# Shaping a minibinder against dystrophin

The starting design is an 87-residue minibinder that lays its first and fourth helices against a largely helical surface. That surface belongs to dystrophin from Clupeocephala, and the sequence here may be just one domain of the protein.

Target sequence: DLRGARRRKALAIAPQWYQYRRKTDDLLQWLDDIERSVAELPDPAEEQRVKEIGSEFDEKSEDLKEVQGLAKELSDAGATSLVQPRLLQLNTRWQEVEAKFTPYRRQSVSSLCPVPICPVPTCPVSTRVGFNSM

Starting binder sequence: NSPNAFMLKMLSTVADILEDNPKLLKMTKKIMKVVGEKDKAGSNDTTETIALLKDLIKATKKAPPSDDVRDAEPLAPFILDIAETVQ

Every structure and outcome here is a computer model's prediction of binding, not a measurement.

From binder helix 1, Pro3 and Phe6 lie against the target's Gly78–Leu82 stretch, while Met10 and Thr13 meet target Ala10. Along helix 4, binder Pro74, Leu75, Phe78, Ile82 and Thr85 cover a mostly nonpolar strip that includes target Leu11, Ala14, Trp17 and Leu82. Around it, binder Asp16, Glu19, Asp71 and Asp81 pair with target Arg6, Arg3, Arg7 and Arg21, respectively.

Each mutant carries one binder substitution and is compared with the baseline, the best design up to that point.

## 1. Pro3→Met

What happens when Pro3, at the start of helix 1, becomes methionine?

Prediction: The mutant ranks worse and is set aside. Like proline, methionine touches target Ser81 and Leu82. However, the hydrogen bond to Ser81 passes from binder Asn1 to Ser2, and binder Phe6 loses target Leu82 while Phe78 gains it. Proline's rigid ring may seat this end of the helix better than a flexible chain does.

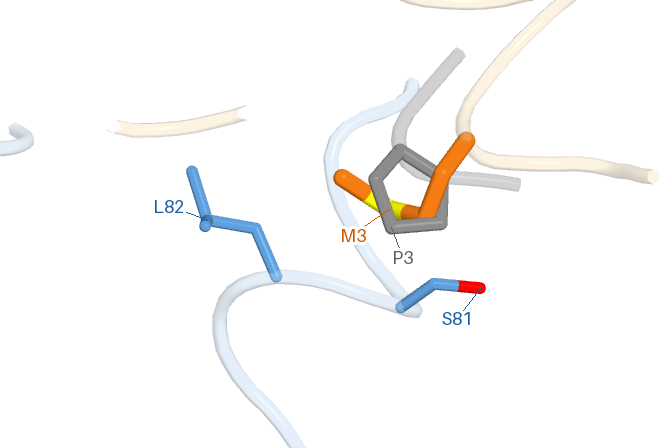
Pro3→Met beside target Ser81 and Leu82, with the old side chain in gray, the new one in orange and target residues in blue. Throughout, dashed lines are the polar contacts of just the one model drawn; the text counts only contacts that most of the models share.

## 2. Pro3→Lys

How does lysine fare at the same position?

Prediction: It scores below the baseline, so proline stays. Lysine keeps the contact with target Leu82 and makes a backbone hydrogen bond with Ser81, but binder Asn1 again gives up its own bond to that serine. Since charged and neutral replacements both fall short, the missing ring is a likelier cause than the charge.

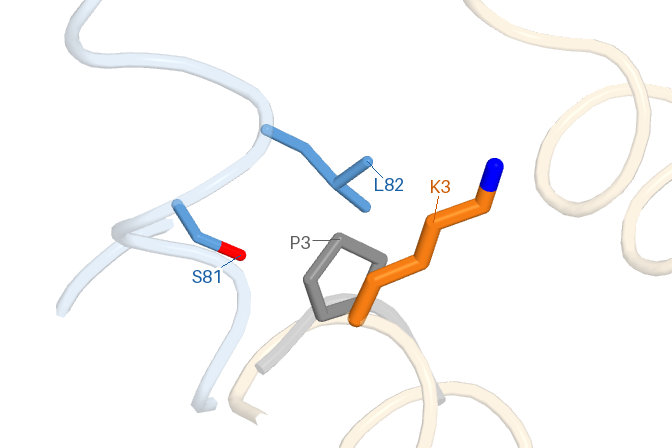
Pro3→Lys with target Ser81 and Leu82.

## 3. Asp16→Glu

Does lengthening this acid in helix 1 make a difference?

Prediction: The substitution is predicted to be neutral, and Asp16 remains. Glutamate preserves the salt bridge with target Arg6 but no longer rests against Arg3. Either length of acid seems able to reach the flexible arginine.

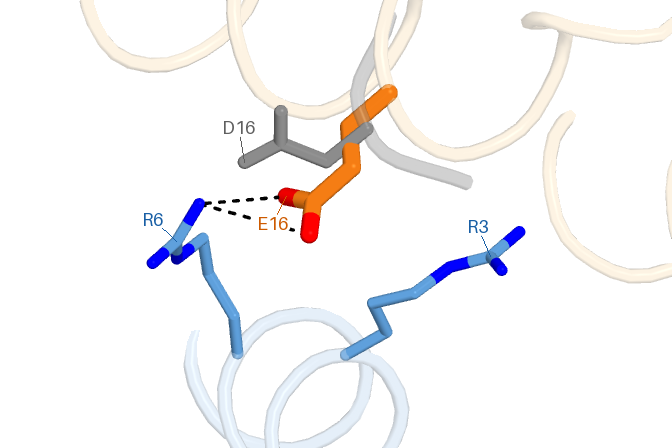
Asp16→Glu near target Arg3 and Arg6.

## 4. Leu75→Tyr

What does an aromatic ring do in place of Leu75 in helix 4?

Prediction: The mutant comes out far behind and is dropped. Leucine nestles against target Ala10 and Leu11, whereas with tyrosine the model cannot place the binder reliably. The helices probably approach too closely here for a large, rigid ring with a polar tip.

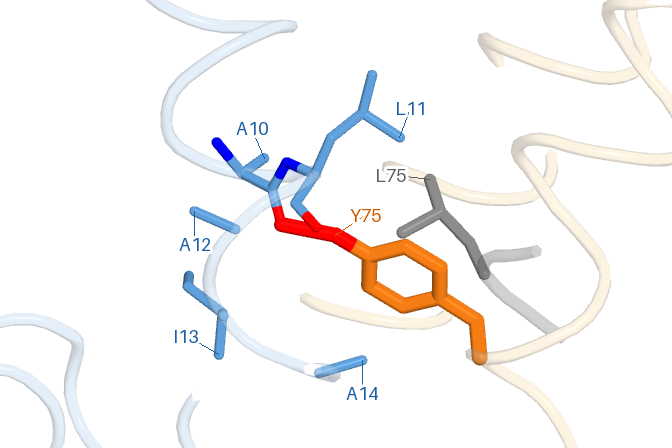
Leu75→Tyr alongside target Ala10, Leu11, Ala12, Ile13 and Ala14.

## 5. Ile82→Val

What follows from trimming Ile82, further along helix 4?

Prediction: The mutant ranks level with the baseline, which keeps isoleucine. Valine holds the contact with target Leu82 and also touches Trp17. Both side chains are branched and nonpolar, and that shared character appears to be enough here.

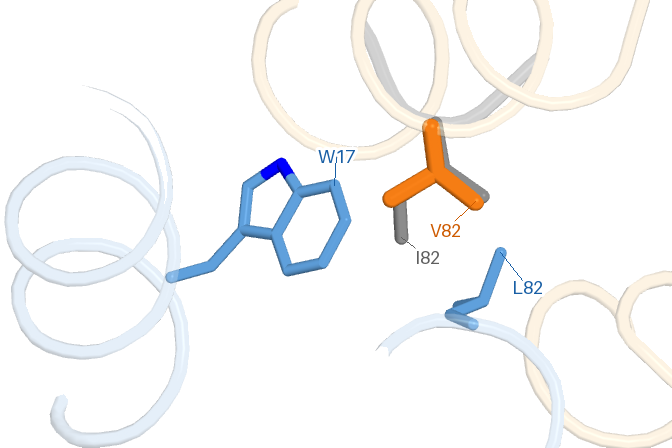
Ile82→Val with target Trp17 and Leu82.

## 6. Leu75→Ile

How does leucine's isomer compare at position 75?

Prediction: Isoleucine is predicted to be deleterious, so Leu75 is retained. It still meets target Leu11 but loses Ala10. Its branch lies closer to the backbone, which changes its reach and suits a helix less well. Together with the tyrosine result, this suggests that the site selects for shape as well as hydrophobicity.

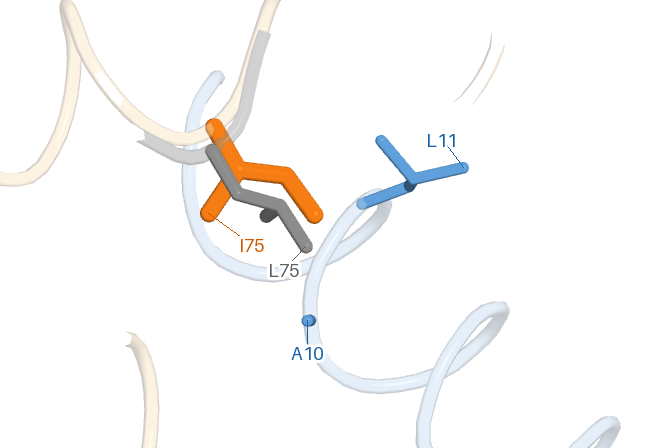
Leu75→Ile beside target Ala10 and Leu11.

## 7. Phe78→Met

What if the ring of Phe78 in helix 4 becomes a methionine chain?

Prediction: The mutant comes out ahead and becomes the baseline. Methionine keeps phenylalanine's contacts with target Ile13, Ala14 and Trp17, and adds both packing and a backbone hydrogen bond with Tyr18. Nearby, binder Met10 moves from target Ala10 to Ile13, and binder Leu75 also loses Ala10. A pliable nonpolar chain may follow this uneven surface better than a flat ring.

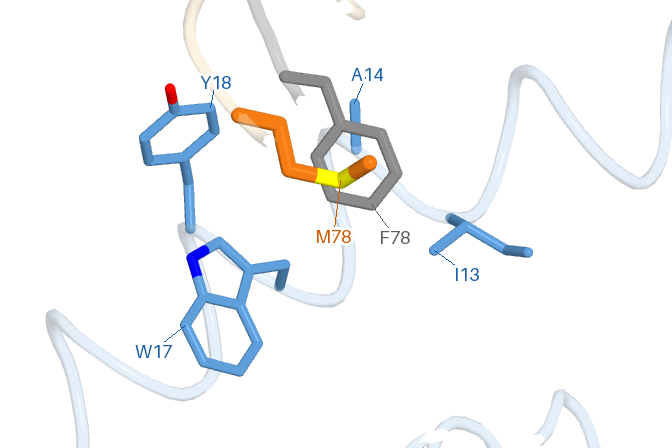
Phe78→Met among target Ile13, Ala14, Trp17 and Tyr18.

## 8. Asp81→Trp

With Met78 in place, what does tryptophan do one turn further on?

Prediction: It scores far below the baseline and is discarded. Aspartate hydrogen-bonds to target Trp17 and forms a salt bridge with Arg21, while the mutant has no dependable bound arrangement. Tryptophan can replace neither the charge nor the hydrogen-bond acceptor, and its bulk may add crowding.

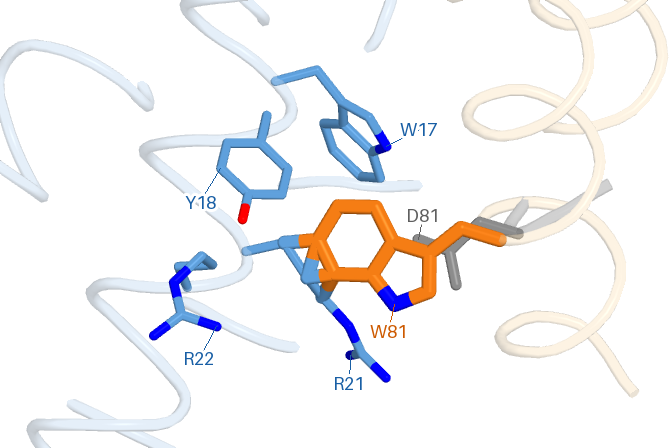
Asp81→Trp near target Trp17, Tyr18, Arg21 and Arg22.

## 9. Met78→Asp

How does position 78 respond to an acid?

Prediction: The mutant ranks far worse, and methionine stays. Where Met78 lay across target Ile13, Ala14, Trp17 and Tyr18, aspartate leaves the docking uncertain. Phenylalanine and methionine both cover this nonpolar patch. A short carboxylate would probably leave it unfilled and pay a cost for shedding water.

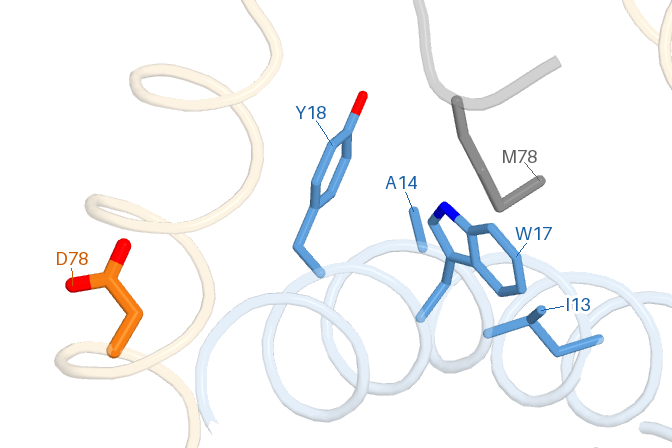
Met78→Asp, laid onto the earlier design's pose, with target Ile13, Ala14, Trp17 and Tyr18.

## 10. Thr85→Phe

What comes of putting phenylalanine near the end of helix 4?

Prediction: The substitution is predicted to be beneficial and is carried forward. In the baseline, threonine hydrogen-bonds to target Arg21. Phenylalanine trades that bond for broad contact with target Trp17, Arg21, Leu82 and Arg86. An aromatic face suits both nonpolar neighbors and arginine side chains, and the added coverage plausibly outweighs the lost bond. Elsewhere, binder Phe6 gains target Ile13, while binder Asp68 loses a salt bridge with target Arg7.

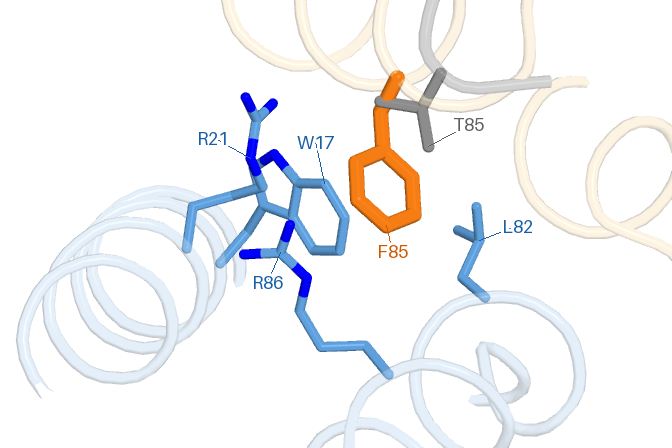
Thr85→Phe among target Trp17, Arg21, Leu82 and Arg86.

## 11. Gly36→Ala

Does adding a methyl group in helix 2 change the picture?

Prediction: The mutant scores about the same, so the Met78/Phe85 baseline stands. Neither glycine nor alanine makes lasting contact with the target. Alanine generally favors helices, but any such effect does not show in the predicted binding.

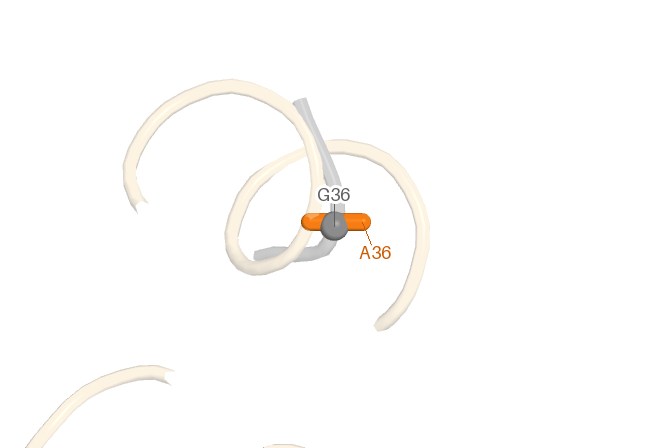
Gly36→Ala, with no target residue close enough to be drawn.

## 12. Phe6→Asp

What is the effect of aspartate in place of Phe6 in helix 1?

Prediction: It is predicted to be strongly deleterious and is not kept. The ring lies against target Ile13, Ala77, Gly78, Ala79 and Leu82, and with aspartate the model settles on no clear placement. These uncharged residues offer a surface for a broad nonpolar group, which a small acid probably cannot cover.

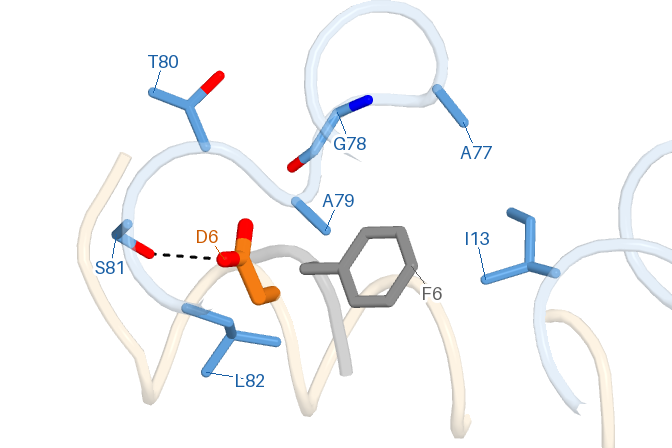
Phe6→Asp with target Ile13, Ala77, Gly78, Ala79, Thr80, Ser81 and Leu82.

## 13. Phe6→Met

How does the exchange made at position 78 play out at position 6?

Prediction: This mutant falls far behind, and Phe6 remains. Methionine is nonpolar, yet it too yields no trustworthy complex. Hydrophobicity alone therefore seems insufficient. The small side chains of the target's Ala77–Ala79 turn may call for a flat, rigid partner.

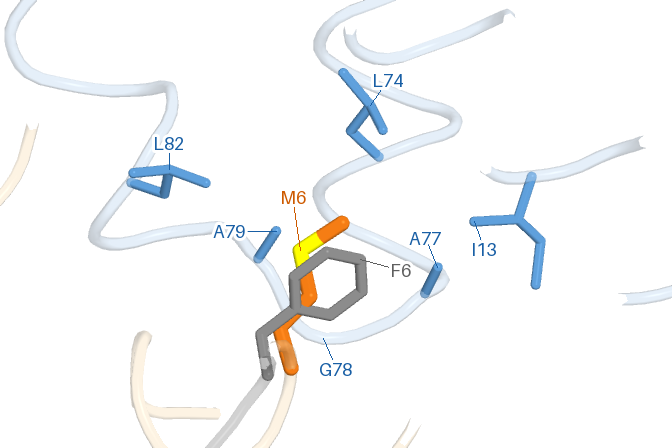
Phe6→Met with target Ile13, Leu74, Ala77, Gly78, Ala79 and Leu82.

## 14. Asp71→Gln

What happens when this acid in helix 4 becomes a neutral amide?

Prediction: The ranking is essentially unchanged, and Asp71 stays. Its salt bridge and packing with target Arg7 give way to a hydrogen bond. Meanwhile, binder Asp16 gains a salt bridge with target Arg3 and a backbone hydrogen bond with Arg7, though binder Met78 loses target Trp17. The polar contacts along this edge appear able to compensate for one another.

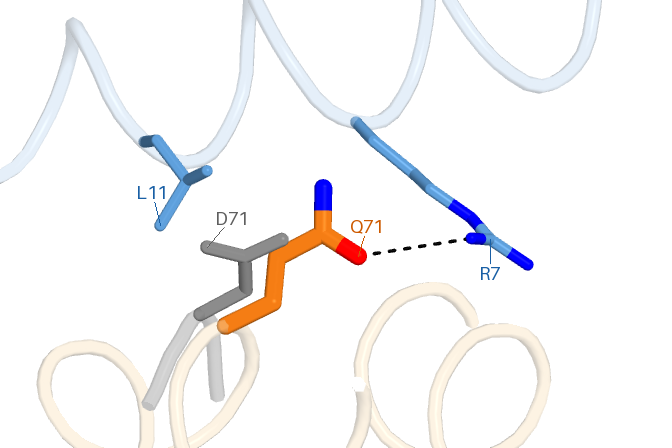
Asp71→Gln beside target Arg7 and Leu11.

## 15. Asn1→Ser

Does the identity of the binder's first residue matter?

Prediction: Serine comes out even with asparagine and is not adopted. Both make a backbone hydrogen bond with target Ser81, so this contact seems indifferent to which small polar side chain is present.

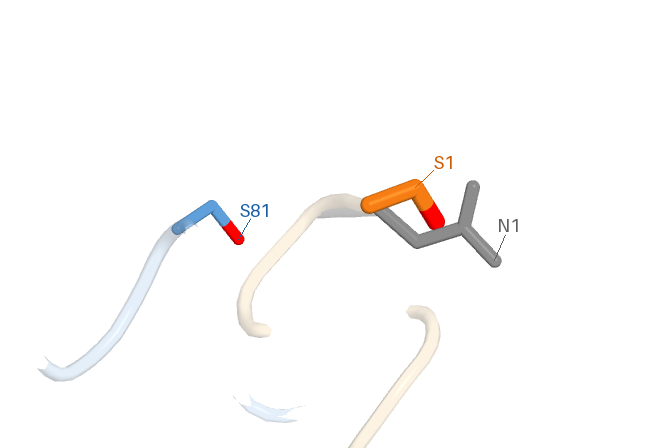
Asn1→Ser with target Ser81.

## 16. Pro74→Lys

How does lysine compare with Pro74 in helix 4?

Prediction: The mutant scores above the baseline and replaces it. Lysine touches target Leu11 just as proline did, presumably through its hydrocarbon stem. Binder Asp68 recovers its salt bridge with target Arg7, and binder Asp71 regains Leu11. Removing a proline may let the helix settle more favorably, although the contacts at position 74 alone do not explain the gain.

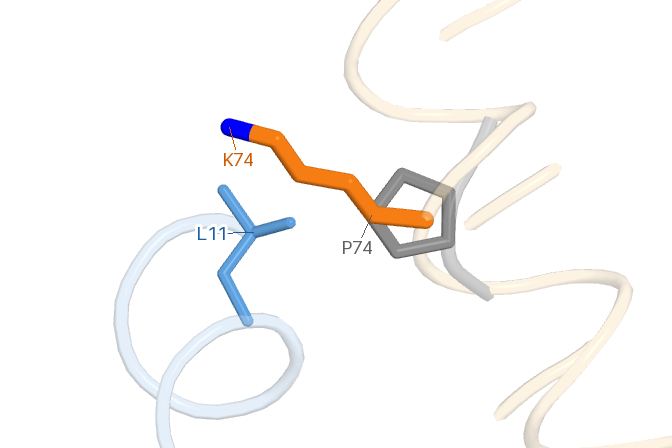
Pro74→Lys beside target Leu11.

## 17. Asp68→Lys

With Lys74 in place, what does reversing the charge at position 68 do?

Prediction: The effect is predicted to be neutral, leaving Asp68 in the baseline. The salt bridge with target Arg7 disappears, and lysine only grazes that residue. This pairing seems dispensable, perhaps because binder Asp71 also serves the same arginine.

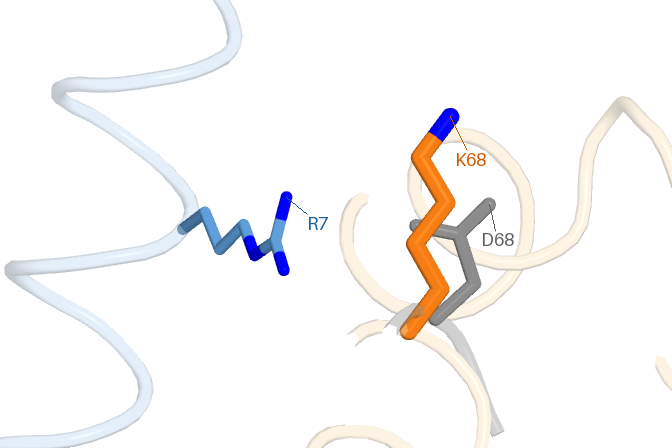
Asp68→Lys near target Arg7.

## 18. Phe6→Ser

What does a small hydroxyl side chain do at position 6?

Prediction: The mutant ranks much worse, so the baseline keeps Phe6. Serine hydrogen-bonds to target Ser81 but gives up the ring's contacts with Ile13, Gly78, Ala79 and Leu82. Binder Asn1 and Pro3 also lose their hold, while helix 4 picks up contacts with target Tyr18 and Pro85. The binder appears to shift, which fits a role for the ring in anchoring helix 1.

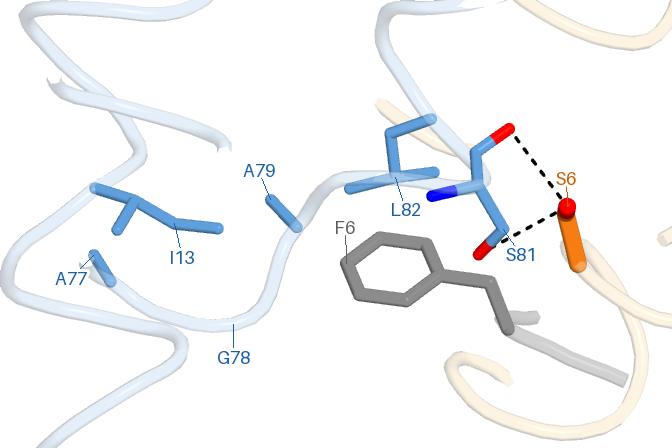
Phe6→Ser with target Ile13, Ala77, Gly78, Ala79, Ser81 and Leu82.

## What the target asks of a binder

The best design carries Pro74→Lys/Phe78→Met/Thr85→Phe, all in helix 4. It ranks far better than the starting design in the prediction, and its interface is modelled with confidence.

Final binder sequence: NSPNAFMLKMLSTVADILEDNPKLLKMTKKIMKVVGEKDKAGSNDTTETIALLKDLIKATKKAPPSDDVRDAEKLAPMILDIAEFVQ

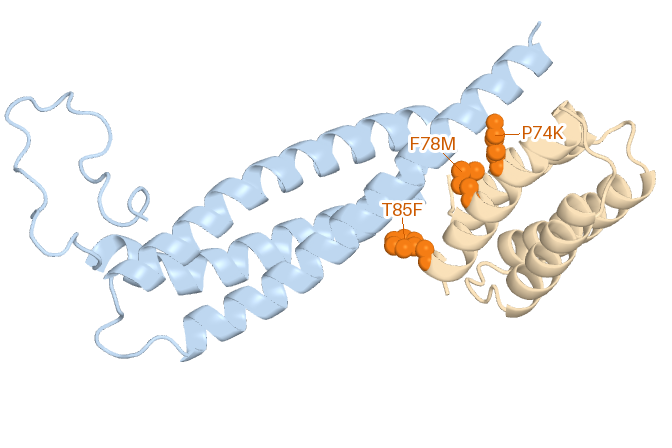
The whole final complex, with the target in pale blue, the binder in pale orange and the side chains that differ from the start as orange spheres.

The predictions favor a nonpolar core fitted site by site. On binder helix 1, they prefer the aromatic Phe6 against the target's Gly78–Ala79 turn, with rigid Pro3 nearby. On helix 4, they prefer Leu75 against target Ala10 and Leu11, flexible Met78 across target Ile13, Ala14, Trp17 and Tyr18, and aromatic Phe85 between target Trp17 and Arg86. Binder position 82 accepts isoleucine or valine, and position 74 does better with lysine than with proline.

Among the binder's polar residues, the predictions support keeping Asp81, which meets both target Trp17 and Arg21, although tryptophan is the only alternative examined. Binder positions 1, 16, 68 and 71 each tolerate the polar replacement tried.

The changes to avoid, by these predictions, are replacing the ring at binder position 6, putting an acid into the nonpolar core, introducing a bulky aromatic at 75 or 81, and exchanging Pro3 or Leu75 on the assumption that another hydrophobic side chain will fit equally well.